# Shaping a minibinder against Migration and invasion enhancer 1

The starting design is a helical minibinder of 63 residues that lays its first two helices against the target, Migration and invasion enhancer 1. All structures and effects on binding described here are computed judgments of a modelled interface, not measurements.

Target sequence: MPSKIEVEYCGTCGHKAQFDELAEKLKEKIPDVELSGREGRRGSFEVTLNDTLVHSKLQTLAFPDYDDVVLAAKEADEGKPPRTKLKQQTITSCIIS

Starting design: SNERPAAFMRLEQEIERLLIEKAAKAKQGDPEKFERLKSLMDEFVAAEEEAELKATLDKVKNQ

In silico complex, binder last:
């Protein structure tokens, strides 16, 4: 069964943009992913993987690292238990190699 | 009415930006500050009026 990812996000905060970015990356890496998003609470970006909450912006005060969401979904497809703490985005890093 | 003027949306975006930025720094070694920022996130979530958002913004700026 493909992994199911649900995202609650703040529409009035403009977080549909972050959902769309995550969705694009998920569909690219996991074409059969079952993905849905819904507008919800102010400040939210709450990611549920197979009915387990794996990231909460309301609790961490951060967006999740999108690559780590993809990794968590791939791990779930392999039958591994879901991680409940994903890597978080940093907003102050400027990485030029 | 259910109006959300551009100024209201800018307040929401500014509060969130500061909360995220300051929380990232607090996670590096100031857990009490992080807990205060989490409480301010709760205030932000619960705010219904522009005045409440403005008060929340001032509190976040002072962290």
């Amino acid at each position: 069964m493909p992994s199911k990812i649900e995202v609650e996000y703040c529409g009035t905060c403009g977080h549909k943009a972050q959902f769309d970015e995550l969705a694009e990356k998920l569909k690219e890496k996991i074409p059969d992913v079952e993905l849905s998003g819904r507008e919800g609470r102010r400040g939210s970006f709450e990611v549920t993987l197979n009915d387990t909450l794996v990231h909460s912006k309301l609790q961490t005060l951060a967006f999740p690292d999108y690559d780590d969401v993809v990794l968590a979904a791939k791990e779930a497809d392999e039958g591994k238990p879901p991680r409940t703490k994903l890597k978080q985005q940093t907003i102050t890093s400027c990485i030029i190699s | 009415s259910n109006e959300r003027p551009a100024a209201f949306m800018r307040l929401e975006q500014e509060i969130e930006r500061l909360l995220i930025e300051k929380a990232a720094k607090a996670k590096q070694g100031d857990p009490e500050k992080f807990e205060r920022l989490k409480s301010l996130m709760d205030e932000f979530v619960a705010a219904e009026e522009e005045a409440e958002l403005k008060a929340t913004l001032d509190k976040v700026k002072n962290q």

On binder helix 1, E12 forms a salt bridge with target R42, and E16 engages target H15 and K57. Binder I20 rests against target K57, F63 and I91, binder A23 meets target L61, and binder K27 reaches target T60 and Q88.

On helix 2, binder F34, K38 and M41 line the target stretch from Q59 to L61. The end of this helix and the following loop hold target R42 through backbone hydrogen bonds. Each mutant alters the binder and is compared with the running best, initially the starting design.

## Helix 2 and the loop after it

What does V45->Q do near the end of helix 2? Predicted affinity falls. Valine's backbone hydrogen-bonds to target R42, whereas glutamine loses that bond and leans on target L58, as binder M41 now does too. Binder E16 also gains contact with target C13, but the added packing apparently cannot make up for a looser hold on the arginine.

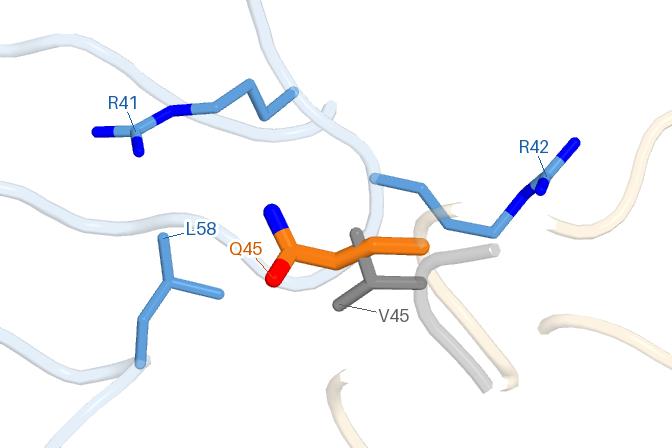
V45->Q is shown with the old side chain in gray, the new one in orange, and target R41, R42 and L58 in blue. Throughout, dashed lines are the polar contacts of just the one model drawn; only those that persist from model to model count as bonds in the text.

Next door, how does F44->L fare? This mutant is expected to be a weaker binder. Leucine keeps the backbone hydrogen bond to target R42 but gives up phenylalanine's packing against it. A flat aromatic ring probably offers the arginine a better surface than a branched aliphatic side chain does.

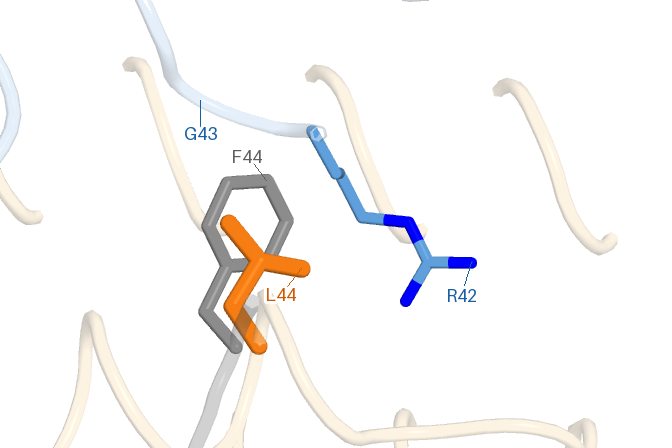
F44->L is shown beside target R42 and G43.

What follows from A47->Q, in the loop after helix 2? Predicted affinity is essentially unchanged, and alanine stays. Both residues hydrogen-bond to target R42 through the backbone, which may explain why a longer, polar side chain matters little.

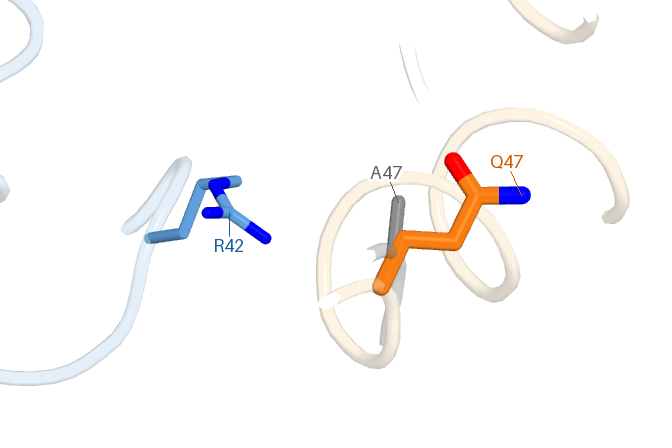
A47->Q is shown next to target R42.

Back along helix 2, what is the effect of K38->R? Predicted affinity rises, and this mutant becomes the running best. Lysine hydrogen-bonds to target Q59, while arginine lies against Q59 and bonds to the backbone of target L58. The charge is the same, so the gain plausibly comes from the reach and shape of the guanidinium group, which suits backbone carbonyls near the end of a helix.

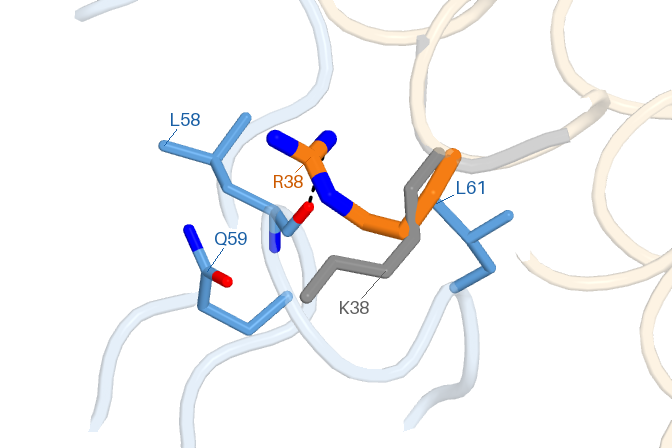
K38->R is shown with target L58, Q59 and L61.

## Along the paired helices

How does K27->Q, late in helix 1, affect the design? The substitution is computed to be unfavorable. Lysine donates hydrogen bonds to target Q88 and the backbone of target T60, but glutamine only grazes them. The shorter, neutral side chain seems unable to bridge the two.

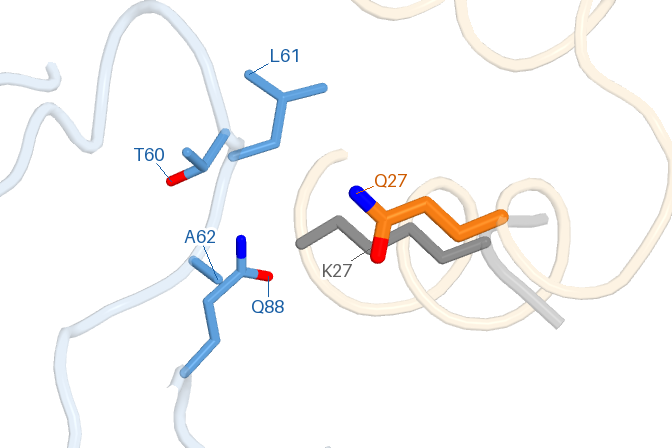
K27->Q is shown among target T60, L61, A62 and Q88.

One turn earlier, what comes of A23->G? Predicted affinity holds about level, so the running best keeps alanine. Its methyl group rests on target L61, and glycine all but loses that contact. This small piece of packing appears to contribute little.

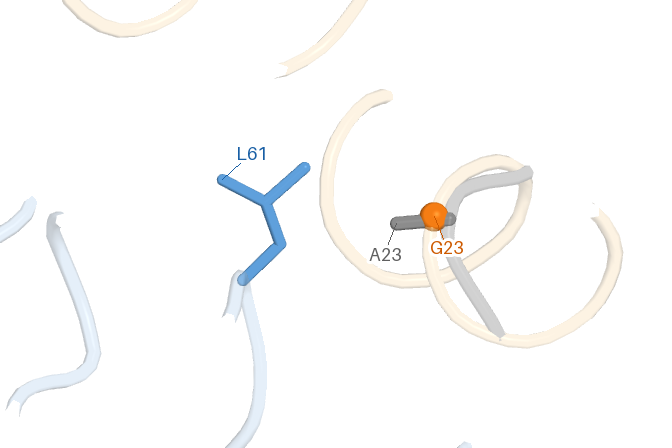
A23->G is shown facing target L61.

What happens with E16->Y in the middle of helix 1? A weaker binder is expected. In the running best, glutamate sits against target C13, H15 and K57, with a hydrogen bond to H15 and a salt bridge to K57. Tyrosine hydrogen-bonds to both and touches target C13, H15, G43 and I96, while binder I20 shifts from target K57 to L61. Losing the charge pair likely costs more than the ring's contacts return.

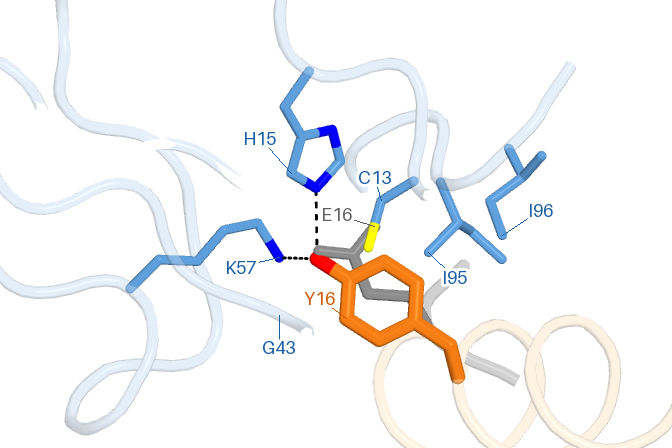
E16->Y is shown with target C13, H15, G43, K57, I95 and I96.

What does L37->W change on helix 2? Predicted affinity falls. Tryptophan, like leucine, only brushes target L61, and binder F34 loses its own packing against that residue. The bulky indole may disturb its neighbor without adding a useful contact.

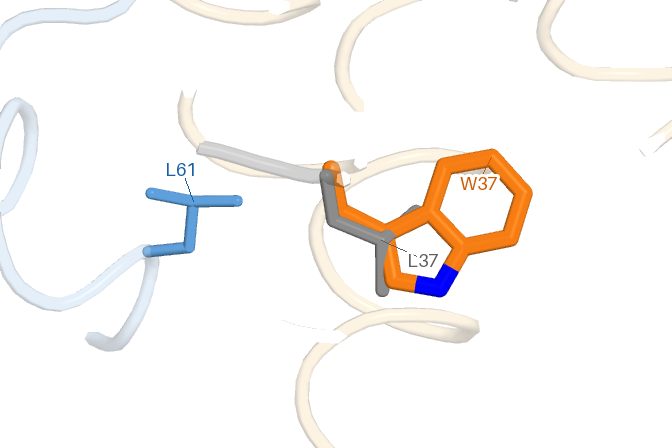
L37->W is shown near target L61.

Returning to helix 1, how does K27->H compare? It is computed to be unfavorable. Lysine's hydrogen bonds to target T60 and Q88 vanish, and histidine finds no lasting partner, although binder M9 picks up contact with target T12. Together with the glutamine result, this suggests that the site prefers a long, positively charged donor.

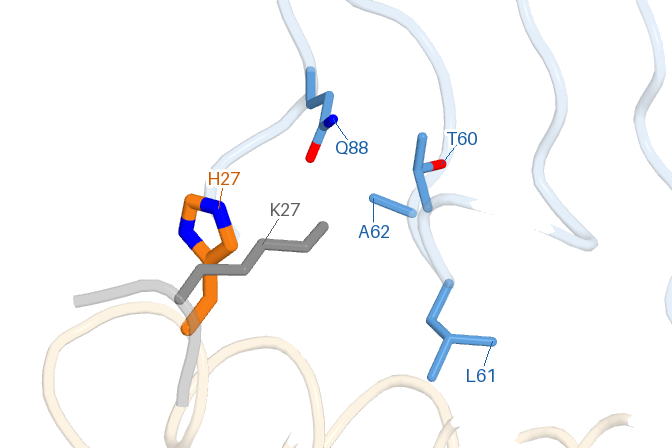
K27->H is shown alongside target T60, L61, A62 and Q88.

What is the result of A24->I on the same helix? There is no appreciable shift in predicted affinity, and the substitution is not kept. Alanine scarcely reaches target I91, whereas isoleucine settles against target T90 and I91. The contacts do not explain why this extra packing brings no gain.

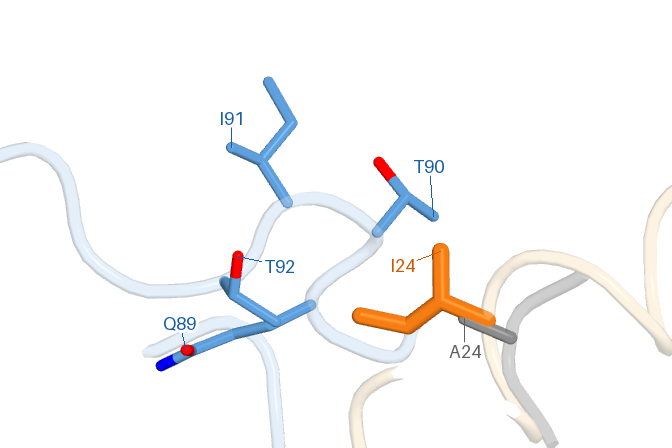
A24->I is shown with target Q89, T90, I91 and T92.

How does the interface respond to M41->I in helix 2? Predicted affinity falls sharply. Both side chains contact target L61, and binder E16 gains contact with target G43, but binder R38 loses its hydrogen bond to the target L58 backbone. Isoleucine branches close to the main chain and may fit poorly where flexible methionine can adapt.

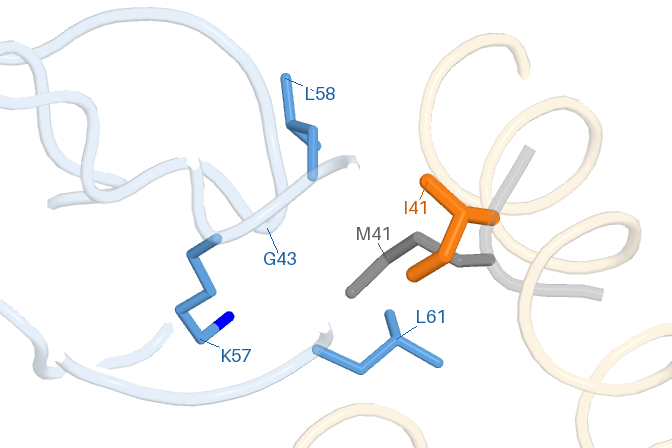
M41->I is shown amid target G43, K57, L58 and L61.

## The rim and the patch around target R42 and K57

At the edge of the helix 1 contact surface, what does E21->L do? Predicted affinity stays much the same, and glutamate is retained. It only skims target I91 in the running best, and leucine makes no stable target contact. The bond from binder R38 to target L58 disappears here too, so its loss alone probably does not explain the large penalty for M41->I.

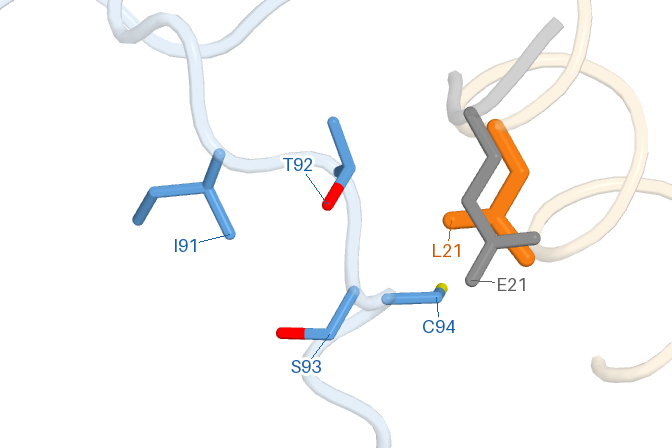
E21->L is shown near target I91, T92, S93 and C94.

Where does F44->Y leave the design? The mutant is expected to bind about as well as the running best, which keeps phenylalanine. Tyrosine preserves both the backbone hydrogen bond and the packing with target R42, though binder I20 slips off target K57. Set beside the leucine result, this points to the aromatic ring as the useful feature.

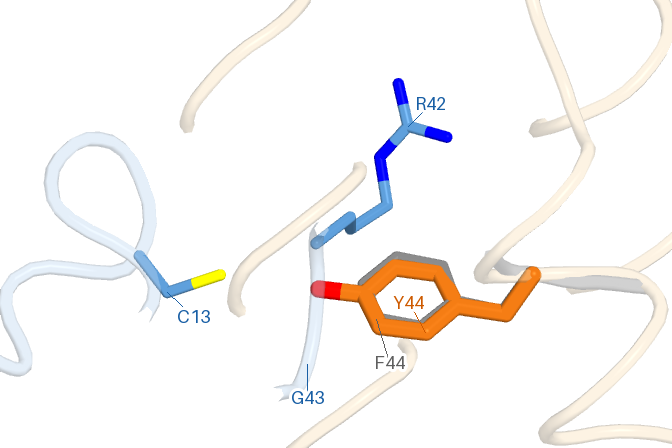
F44->Y is shown with target C13, R42 and G43.

What about E16->K on helix 1? The substitution is computed to be strongly unfavorable. Glutamate pairs with target K57 and hydrogen-bonds to target H15, but the lysine mutant cannot be placed reliably on the target, so its contacts are unknown. Repulsion between the new positive charge and target K57 is a reasonable inference.

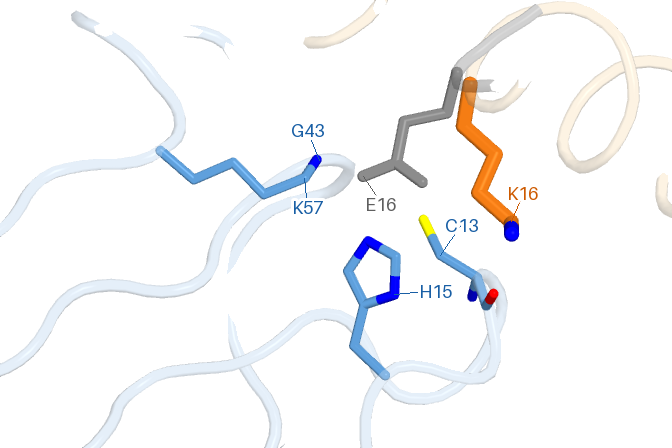
E16->K is shown with target C13, H15, G43 and K57.

What does N2->P do in the binder's N-terminal loop? Predicted affinity rises, and the substitution joins K38->R in the running best. Neither asparagine nor proline keeps any contact with the target, so the contacts offer no explanation. Proline might restrict the loop's motion, but that is conjecture.

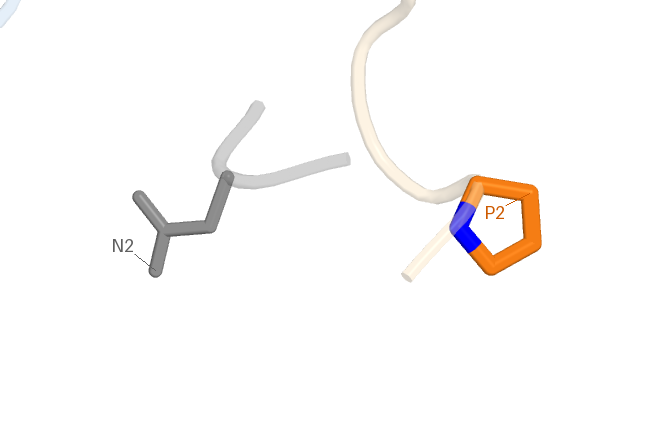
N2->P is shown with the old binder laid onto the new pose and no target residue close enough to draw.

Back at the rim, how does E21->F turn out? Predicted affinity hardly moves, and glutamate again stays. Phenylalanine makes real contact with target I91, which glutamate only skims. As with A24->I, more hydrophobic packing on this part of the target seems to count for little.

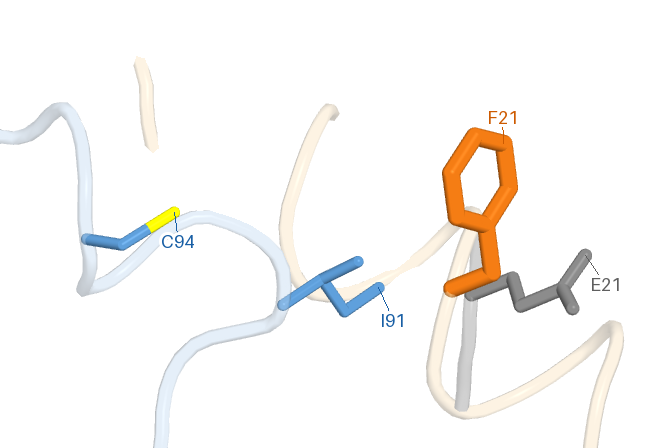
E21->F is shown beside target I91 and C94.

What is the consequence of A23->W in helix 1? This mutant is expected to be a much weaker binder. Tryptophan still meets target L61, but binder K27 loses its hydrogen bonds to target Q88 and the T60 backbone. Since glycine is tolerated here, the likely problem is space, with the large ring pushing this end of the helix away from its partners.

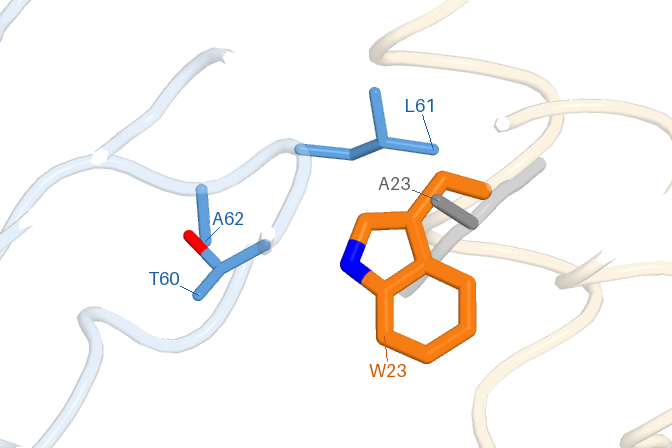
A23->W is shown against target T60, L61 and A62.

How does E16->D play out? The substitution is computed to be favorable and is carried forward. Aspartate keeps the salt bridge to target K57 and the hydrogen bond to target H15, while its packing moves from H15 to target C13. Given the tyrosine and lysine results, negative charge appears central, and the shorter acid may hold these partners with less flexibility to lose.

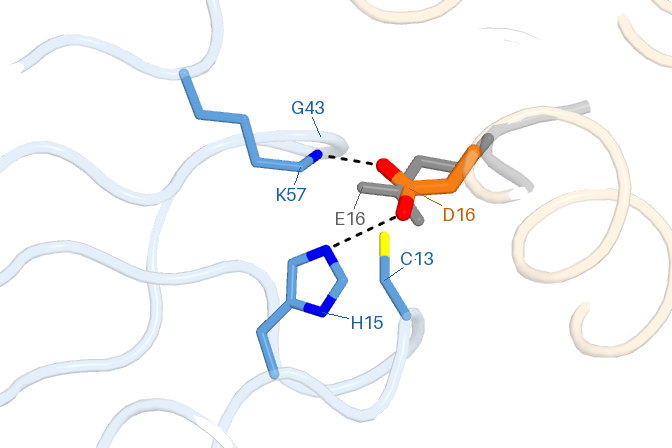
E16->D is shown among target C13, H15, G43 and K57.

## The whole interface

The best design overall is N2->P + E16->D + K38->R. Its complex is modelled with confidence, and it is expected to be a much stronger binder than the starting design.

Final design: SPERPAAFMRLEQEIDRLLIEKAAKAKQGDPEKFERLRSLMDEFVAAEEEAELKATLDKVKNQ

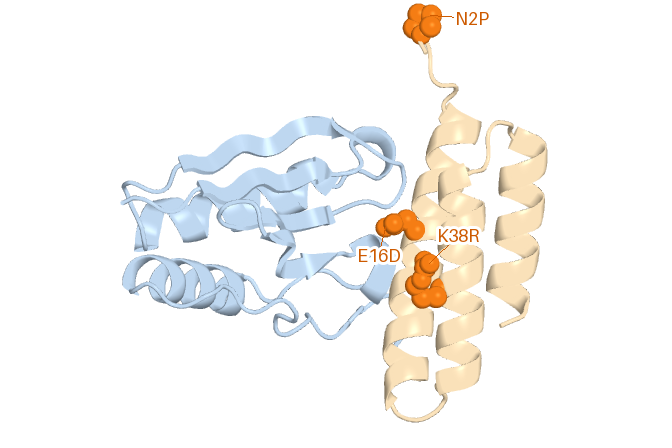
The final complex is shown with the target in pale blue, the binder in pale orange, and the side chains that differ from the start as orange spheres.

On binder helix 1, the predictions favor an acid at position 16, preferably aspartate, facing target H15 and K57. They favor lysine at 27 to link target T60 and Q88, with a small residue at 23. On helix 2, they favor arginine at 38 and methionine at 41 against target L58 and L61.

Target R42 is best served by an aromatic ring at binder position 44 and by backbone hydrogen bonds from 44, 45 and 47, with valine preferred to glutamine at 45. Binder E12, I20 and F34 also contact the target in both the starting and final models, though no mutant tests them. Away from the interface, proline is favored at position 2.

Extra hydrophobic bulk at binder positions 21 and 24 brings no predicted benefit, and tryptophan at 37 is computed to be unfavorable. Above all, the predictions advise against a positive charge at 16, a bulky ring at 23 and a branched isoleucine at 41.